# Design review: an antibody Fv against YtzC

## The starting design

The starting design is an antibody Fv that sits across the C-terminal helix and tail of YtzC, a protein from Bacillales.

Target sequence: MATRKSMDDFFQQCEDVIRFAQNEYNEANKQEHYNNDNYTEALNKIEETYNDLTGLAHSANGQQREQLHRMRLQLQQIQNSMILLDQ

Starting Fv: VH: QITLKESGPTLVKPTQTLTLTCSFSGFSLSTPGIAVGWIRQPPGKALEWLALITGRDRKFHTTSLKTRLTISKDTSKNQVVLTMTNMDPVDTATYYCARLLLDLDTDAIFYDIWGQGTTVTVSS VL: ELVLTQPPSVSAAPGQKVTISCSGSSSDLAYDKVSWYQQLPGTAPKLLIYDNSKRPSGIPDRFSGSKSGTSATLGITGLQTGDEADYYCGTPVGLHAPIVFGGGTELTVL

Here is the predicted structure of the unmutated complex.
């Protein structure tokens, strides 16, 4: 059963993954010194984090479940853009 | 001019494997923001997304048909190939390939150019 | 999991206006962008609207789109008999960029 602190740590990890992914997407979109290893790492972290969301949803309260839902949507939006931008 | 065209058999027997080819011109899968997808439409029914392939060879399949679908590309021929195993009469449909585009200004994702479609009938 | 619900049919006289709704079964639609497709009888679908409200080149401005919350709307003014078609909304869903389509709306011009 997830604790409040454990769930807060997970939300922070999700925010960090989203921020990392957005940065890599923005760098790739500029077509400057884009780092393919970091881009691939961001995609992998999105997949892992998305899967972890499923594992935590059943133990989440209503407020936590709403926030998990918002983070799920953010992860899928950035990943959808990243997989299409990536040549 | 951007075009896509579907080709393959129009009649398939139950249990056989369907192979459809999407031949396209006027664009490359190596272009950022572009992918090719397959969508089908049973007679008189709604559109159903099936699969997607990107230039980096990332492949995605609708969950309900994942075990029956294979998607691949031949970059030298500007072709995308869909294979669907164990065909059944309920799979009778018009099959479309289409270009999926990520608009870099808006980040919107949509199918901007469609092939004419090919009708496949599954019958004894 | 995300279902896009459209009315099965709408009708209006030539010259009139219609709207076609597209409602999401969850809050996913509030965060994603809607595209609209026209399918004339016996033809392939054709893009009408992307990014909720934008028209690709060649689509006349009597076609319009909007989105509010979990609902999107296609508007067609100055109806012509050539507008008789099926109309589909679509939006990305899930982790890997598939497009989910609505059930379609048959437009009849009386």
């Amino acid at each position: 059963m997830a604790t409040r602190k454990s769930m807060d740590d997970f939300f922070q990890q999700c925010e960090d993954v989203i921020r990392f992914a957005q940065n890599e997407y923005n760098e790739a979109n500029k077509q400057e010194h884009y780092n393919n290893d970091n881009y691939t790492e961001a995609l992998n972290k999105i997949e892992e984090t998305y899967n972890d969301l499923t594992g935590l949803a059943h133990s989440a309260n209503g407020q936590q479940r709403e926030q998990l839902h918002r983070m799920r949507l953010q992860l899928q939006q950035i990943q959808n853009s990243m997989i299409l931008l990536d040549q | 001019q951007i075009t896509l065209k579907e080709s393959g058999p129009t009649l398939v027997k139950p249990t056989q494997t369907l192979t459809l080819t999407c031949s396209f011109s006027g664009f490359s899968l190596s272009t950022p923001g572009i992918a090719v997808g397959w969508i089908r439409q049973p007679p008189g029914k709604a559109l159903e997304w099936l699969a997607l392939i990107t230039g980096r060879d990332r492949k995605f399949h609708t969950t309900s048909l994942k075990t029956r679908l294979t998607i691949s590309k031949d970059t030298s021929k500007n072709q995308v190939v869909l294979t669907m195993t164990n065909m059944d009469p309920v799979d009778t449909a018009t099959y479309y390939c289409a270009r999926l585009l990520l608009d870099l200004d808006t980040d919107a994702i949509f199918y901007d150019i469609w092939g004419q479609g090919t009708t496949v009938t599954v019958s004894s | 999991e995300l279902v896009l619900t459209q009315p099965p049919s709408v009708s209006a006289a030539p010259g009139q206006k219609v709207t076609i709704s597209c409602s999401g079964s969850s809050s996913d639609l509030a965060y994603d962008k809607v595209s609209w497709y026209q399918q004339l009888p016996g033809t392939a679908p054709k893009l009408l609207i992307y990014d909720n409200s934008k028209r690709p080149s060649g689509i006349p401005d009597r076609f319009s789109g909007s989105k509010s919350g979990t609902s999107a709307t296609l508007g067609i003014t100055g109806l012509q008999t050539g507008d008789e078609a099926d109309y589909y909304c679509g939006t990305p869903v899930g982790l890997h960029a598939p497009i989910v389509f609505g059930g379609g709306t048959e437009l009849t011009v009386l």

All structures here are computed, and every verdict on binding comes from a prediction about the interface, not a measurement. Numbering is sequential along each chain and follows no antibody scheme. Binder residues are marked heavy or light; unmarked residues belong to the target.

The heavy chain holds the end of the helix. Heavy L100, L102 and I109 surround the target's L84, heavy G33 hydrogen-bonds to its backbone, and heavy R56 and R58 form salt bridges with the target's D86. Further back along the helix, light CDR-L3 engages N80, while CDR-L1 lies against H69, R72 and L73.

## The tail and the light-chain loops

The first design combines heavy G to S at position 55 and R to Y at 58 with light S to T at 27 and D to L at 32. Predicted affinity rises. Heavy Y58 trades a salt bridge to D86 for a hydrogen bond and packing, while staying on I83. Tyrosine plausibly suits this pairing of a hydrophobic residue and an acid. Heavy S55 adds a bond to the D86 backbone, light L32 settles against Q77, and light T27 loses the bond to H69. No mutation can take sole credit, and all carry forward in the parent, the design on which further mutations are made.

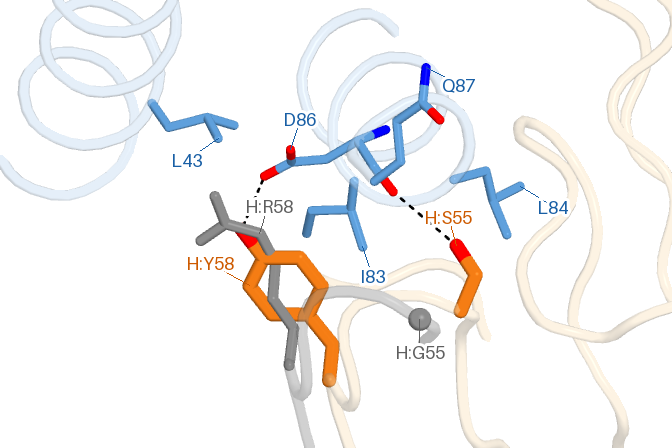
Heavy R to Y at 58 and G to S at 55 near target I83 and D86, with old side chains gray, new ones orange and target residues blue. Here and below, any dashes link polar atoms that lie close in one sampled model; the description keeps to bonds found in a majority of the models.

Light I to W at position 99 leaves predicted affinity about the same and is not kept. Neither side chain makes lasting contact with the target, and the loss of light L95's contact with Q76 and light H96's bond to N80 seems to cost little.

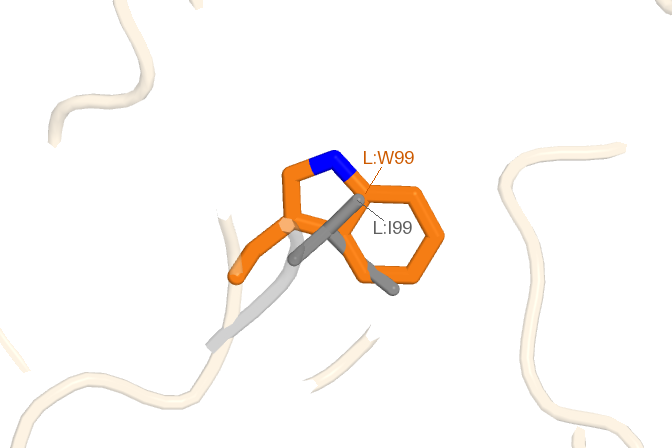
Light I to W at 99, with no target residue close enough to draw.

Light Y to W at position 31 is predicted to be harmless, but brings no gain, so tyrosine stays. Both rings rest on R70 and L73 and keep a backbone hydrogen bond to Q77, suggesting that either aromatic serves.

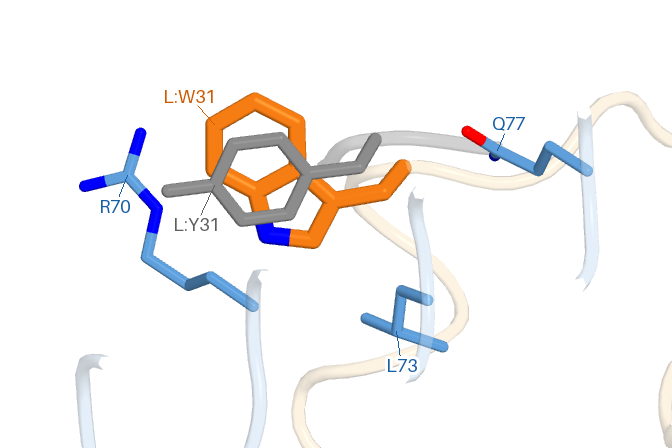
Light Y to W at 31 beside target R70, L73 and Q77.

## Around target N80 and L84

With heavy F to Y at position 60, heavy L to T at 104 and light P to V at 92, the predicted effect is positive. The mutated sites explain little: heavy Y60 still covers I83, heavy T104 stays on N29 without the earlier backbone bond, and light V92 only grazes N80. Nearby, the backbones of light V93 and L95 take over from light H96 in bonding to N80, so a reseated CDR-L3 may contribute. This design becomes the parent.

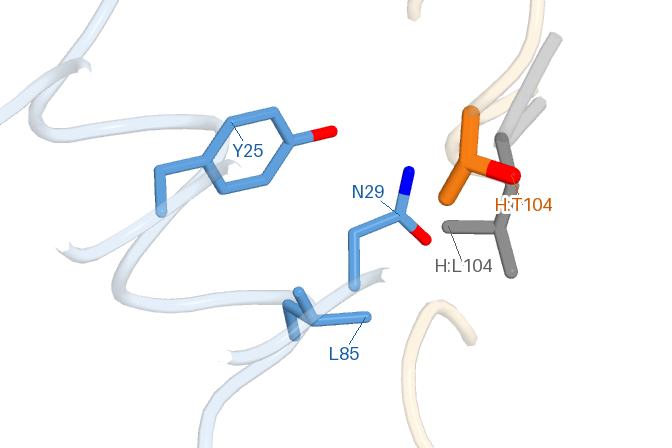
Heavy L to T at 104 beside target Y25, N29 and L85.

Heavy P to S at position 32, L to D at 102 and I to L at 109, together with light D to T at 28, are expected to reduce affinity sharply. The pose shifts. Heavy D102 gives up Y25 and S81, heavy L109 leaves L84, and light T28 loses its hold on H69 and L73. Heavy S32 bonds to D86, but heavy R56 loses its salt bridge there. A charge in the hydrophobic cluster is one likely cause, and the parent stands.

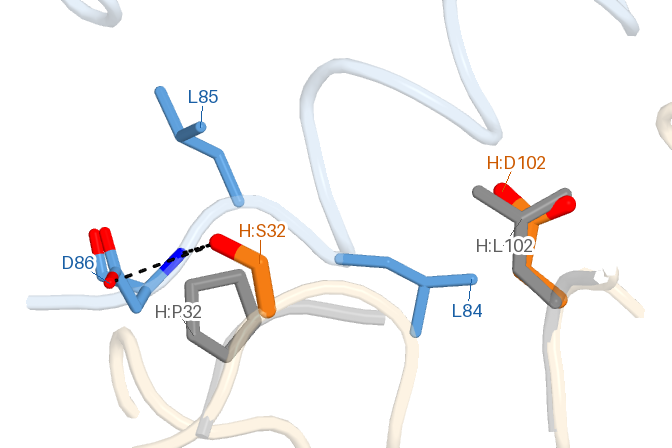
Heavy P to S at 32 and L to D at 102 near target L84, L85 and D86, with the old binder laid onto the new pose.

The next design takes heavy L to F at position 102, light G to Y at 94 and light L to Y at 95; predicted affinity falls steeply. Heavy F102 keeps leucine's partners, though heavy D107 loses its bond to Y25. Light Y94 meets Q76, while light Y95 abandons N80 and I83 for E47 and Y50. The added bulk may pull CDR-L3 out of place. None of this is retained.

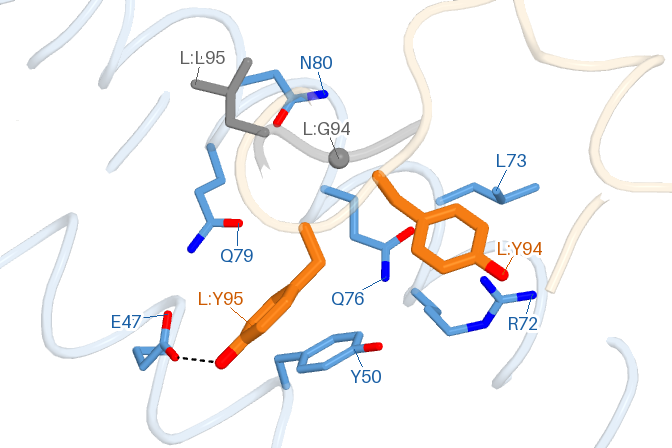
Light L to Y at 95 and G to Y at 94 near target E47, Y50, Q76 and N80, with the old binder laid onto the new pose.

Heavy G to F at position 33 and I to F at 34, with light G to L at 94 and L to M at 95, have a strongly negative predicted effect and are dropped. Heavy F33 keeps the L84 backbone bond and adds L85, while heavy F34 remains peripheral. Light L94 reaches N80 and L84, and light M95 lies on Y50, Q76 and Q79. Against these gains, I83 loses contact with heavy Y60 and light position 95. Replacing the glycines may also strain the loops.

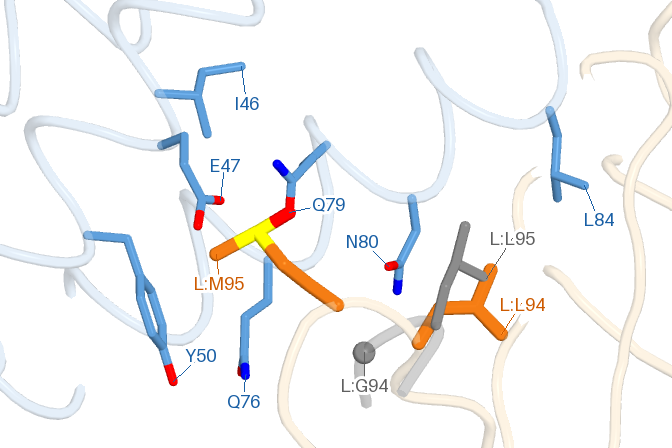
Light L to M at 95 and G to L at 94 near target Y50, Q79, N80 and L84.

Light P to Q at position 98 is expected to enhance affinity. Neither residue contacts the target steadily, so the effect is probably indirect, perhaps through freeing a backbone that proline restrains. Light G94 now bonds to N80 in place of light V93 and L95, and light L95 returns to Y50 and Q76, although light Y31 loses its bond to Q77. The glutamine joins the parent.

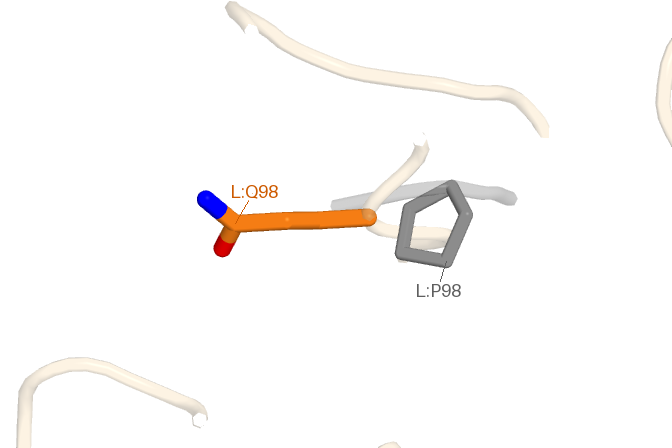
Light P to Q at 98, with no target residue close enough to draw.

Combining heavy S to T at position 30, I to L at 34 and L to D at 100 with light L to D at 32 is predicted to be very harmful. The complex cannot be modelled reliably, so the new contacts are unknown. In the parent, which stays, only heavy L100 among these residues packs firmly, against L84. That makes its replacement by an acid the leading suspect.

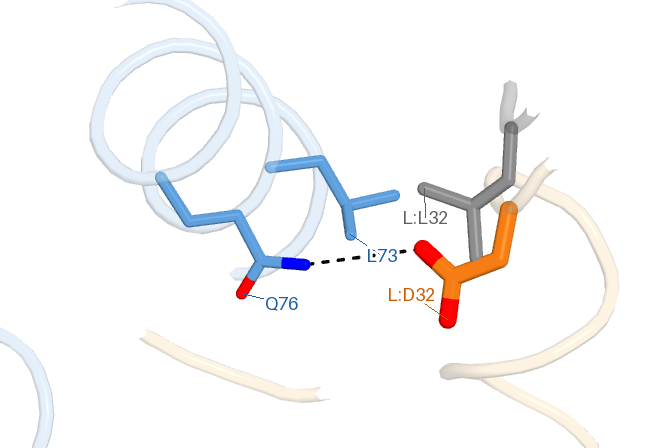
Light L to D at 32 with target L73 and Q76.

Reverting heavy T to L at position 104 makes no appreciable difference to predicted affinity. Threonine rests on N29, whereas leucine only brushes Y25, N29 and L85. Threonine is kept, though it seems unlikely to explain the gain that accompanied its arrival.

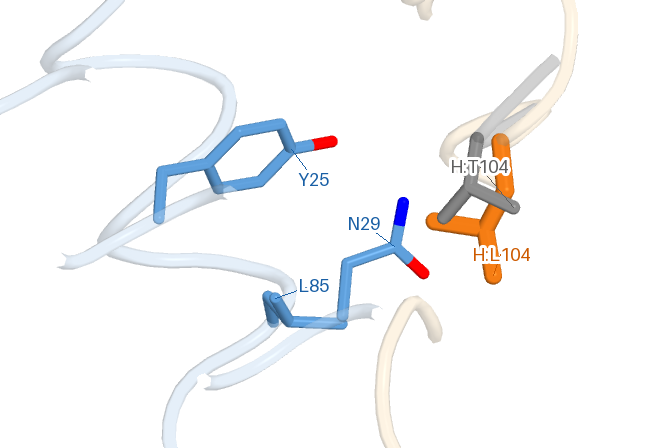
Heavy T to L at 104 beside target Y25, N29 and L85.

## The flank at target E47 and Y50

Heavy Y to F at position 58 and I to R at 109 come with light D to E at 28 and L to F at 95, and predicted affinity falls far below the parent's. In a shifted pose, light F95 spreads over I46, E47, Y50 and Q79. Heavy F58, lacking a hydroxyl, loses D86, and light E28 loses the bonds to H69 and R72. Heavy R109 and heavy L100 both leave L84, so the wider flank contact apparently cannot make up for a disrupted core. The design is set aside.

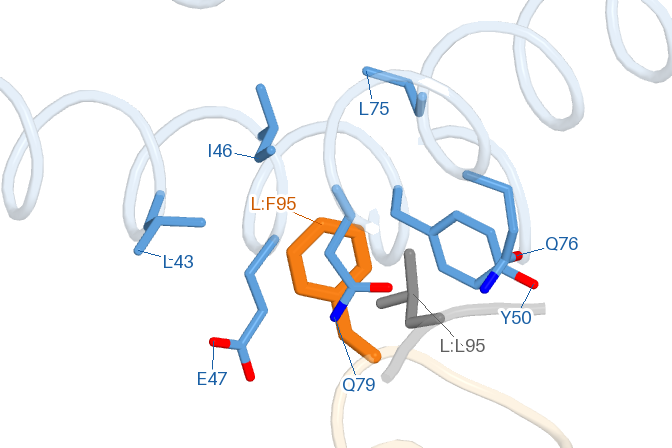
Light L to F at 95 near target I46, E47, Y50 and Q79.

For heavy I to T at position 109, light D to T at 28 and light L to K at 95, the predicted effect is strongly negative. Light K95 forms a salt bridge with E47 but leaves Q76 and Q79, and light H96 loses its bonds to E47 and Q79. Heavy T109 no longer reaches N80, and neutral light T28 gives up the R72 salt bridge. The new ion pair seems a poor exchange, and the parent is unchanged.

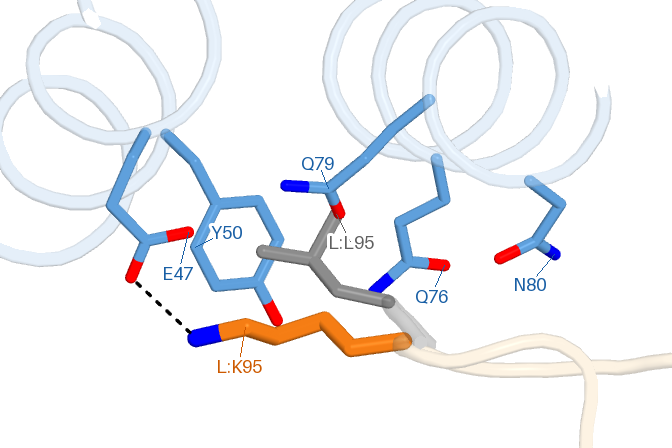
Light L to K at 95 near target E47, Y50, Q76 and Q79.

Heavy P to S at position 32, heavy D to L at 107 and light H to N at 96 are together predicted to be neutral, and are not adopted. Heavy S32 hydrogen-bonds to the tail, heavy L107 packs against Y25 instead of bonding to it, and light N96 exchanges E47 for Q79 while keeping its backbone bonds. These sites appear tolerant, though opposing effects could cancel.

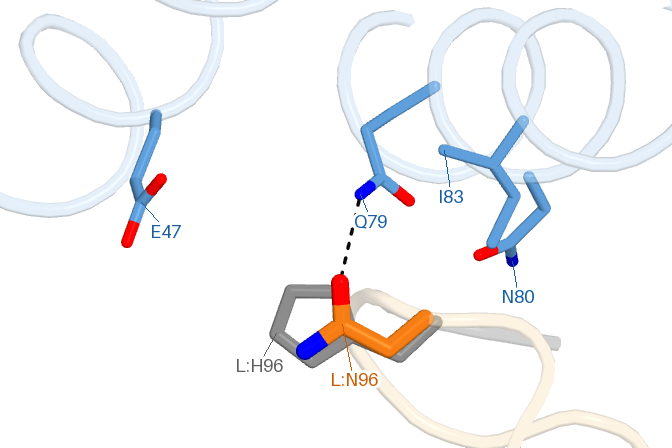
Light H to N at 96 near target E47, Q79 and N80.

## The helix end and the loops around it

A design with heavy S to D at position 55, Y to W at 60, L to N at 100 and L to Y at 102 is expected to reduce affinity greatly. Heavy D55 makes no stable contact and may be repelled by D86, while heavy W60 stays on I83. Heavy N100 nearly lets go of L84, and heavy Y102 exchanges Y25 for L85. Poorer hydrophobic cover of L84 is a plausible cause. The parent remains.

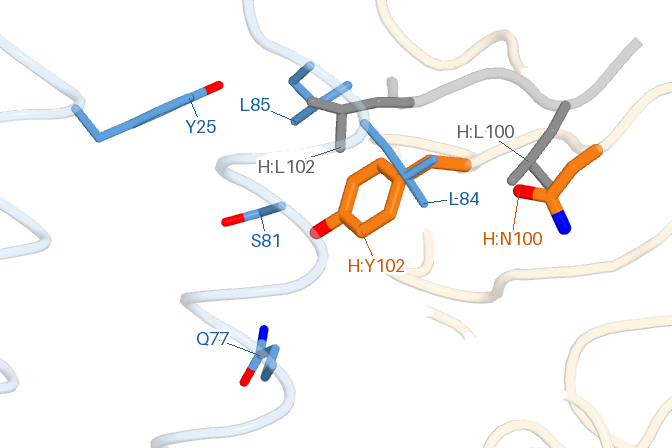
Heavy L to Y at 102 and L to N at 100 near target Y25, S81, L84 and L85.

After heavy S to R at position 55, heavy R to Y at 56 and light D to E at 28, predicted affinity falls. Heavy R55 gains a bond to the L85 backbone, but heavy Y56 cannot keep the D86 salt bridge. Light E28 retains only L73, suggesting that aspartate's shorter reach fits H69 and R72 better. These mutations go no further.

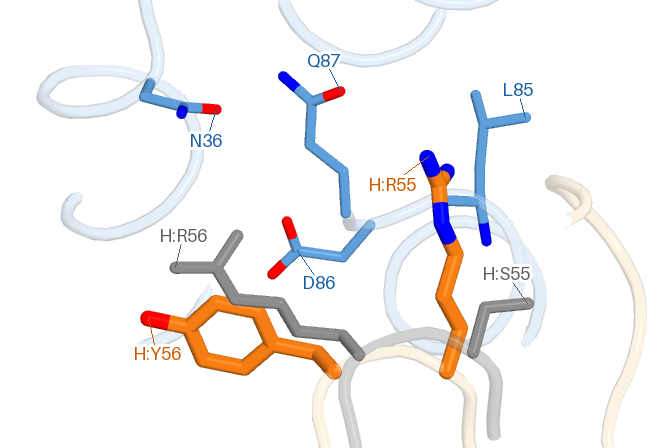
Heavy R to Y at 56 and S to R at 55 near target L85, D86 and Q87.

Heavy G to S at position 33, Y to M at 58 and Y to W at 60 are predicted to be harmful and are left out. Heavy S33 preserves the backbone bond to L84, and both larger residues still cover I83. Heavy M58 loses D86, however, and heavy P32 slips off L85 and Q87. A looser grip on the tail may be responsible, despite a new bond from heavy S55 to D86.

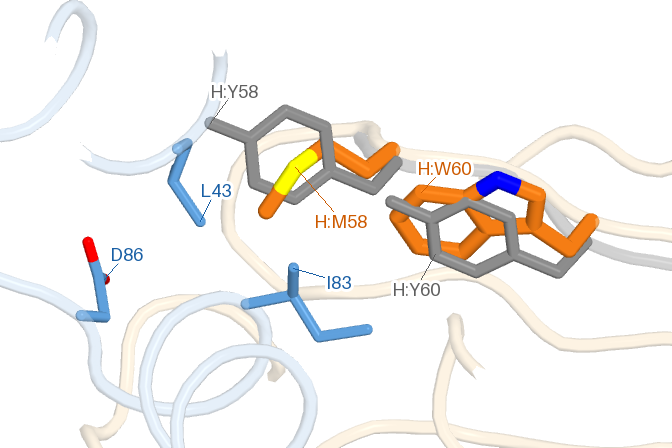
Heavy Y to M at 58 and Y to W at 60 near target L43, I83 and D86.

Pairing heavy Y to A at position 58 and Y to F at 60 with light T to N at 27 and G to F at 94 brings a large fall in predicted affinity. Heavy F60 keeps I83, and light N27 gives up only a glancing contact. The likelier causes are heavy A58, too short for I83 or D86, and light F94, which loses the backbone bond to N80. The parent is retained.

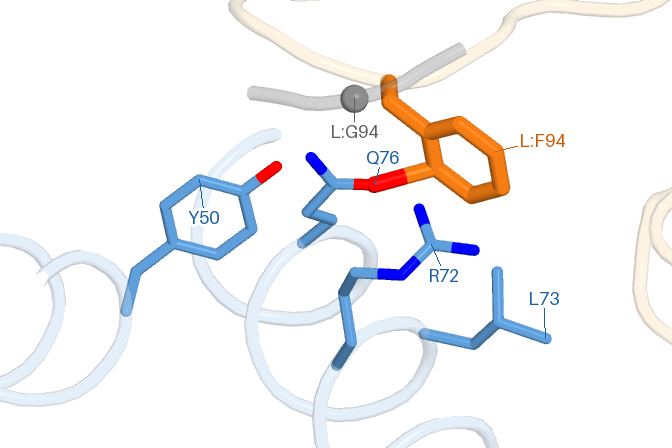
Light G to F at 94 near target Y50, R72, L73 and Q76.

On its own, heavy L to M at position 102 has a strongly negative predicted effect. Methionine keeps S81 and L84 but misses Y25, and tail contacts loosen, including heavy Y58's bond to D86. Since both side chains are hydrophobic, leucine's branched shape probably matters, and it stays.

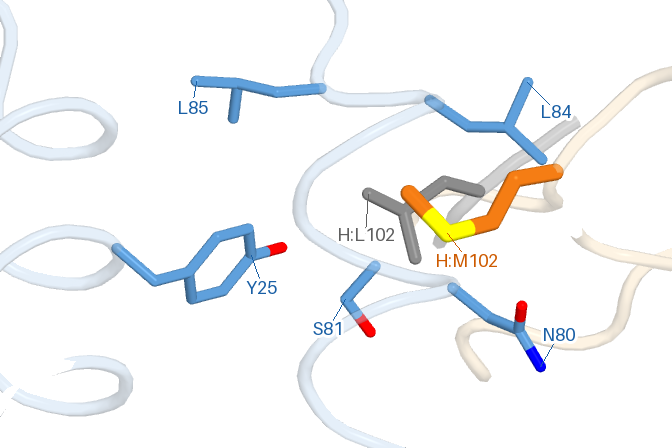
Heavy L to M at 102 near target Y25, S81 and L84.

## The whole interface

The best design is the parent that introduces light Q98, with predicted affinity far above the start. It also carries heavy S55, Y58, Y60 and T104, and light T27, L32 and V92.

Final Fv: VH: QITLKESGPTLVKPTQTLTLTCSFSGFSLSTPGIAVGWIRQPPGKALEWLALITSRDYKYHTTSLKTRLTISKDTSKNQVVLTMTNMDPVDTATYYCARLLLDTDTDAIFYDIWGQGTTVTVSS VL: ELVLTQPPSVSAAPGQKVTISCSGSSTDLAYLKVSWYQQLPGTAPKLLIYDNSKRPSGIPDRFSGSKSGTSATLGITGLQTGDEADYYCGTVVGLHAQIVFGGGTELTVL

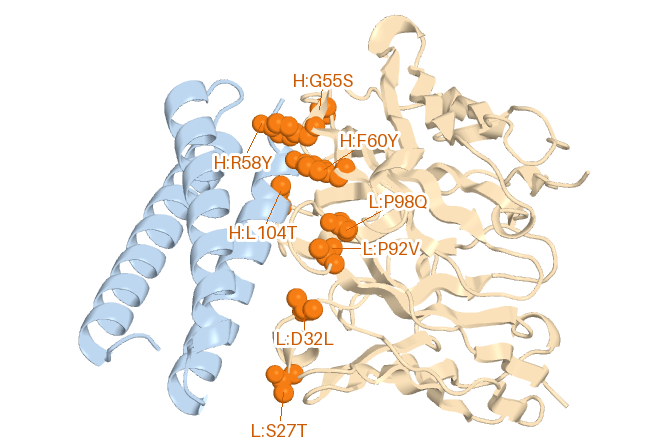
The final complex, with the target pale blue, the binder pale orange and side chains that differ from the start as orange spheres.

The predictions favor branched hydrophobic side chains around target L84, supplied by heavy L100, L102 and I109. The evidence is clearest at heavy 102, where even methionine alone is costly; most other preferences are inferred from combined mutations. At the tail, they favor heavy R56 for its salt bridge to D86 and heavy Y58 for spanning I83 and D86. Along the helix, they favor light D28 beside H69 and R72, and a CDR-L3 whose backbone can bond to N80, with glycine at light 94, leucine at 95 and glutamine over proline at 98.

Light 31 and 99 and heavy 104 tolerate the alternatives tried. The predictions argue against polar or charged residues in the cluster around L84, bulk at light 94, and giving up the bonds to D86, even when new contacts appear elsewhere.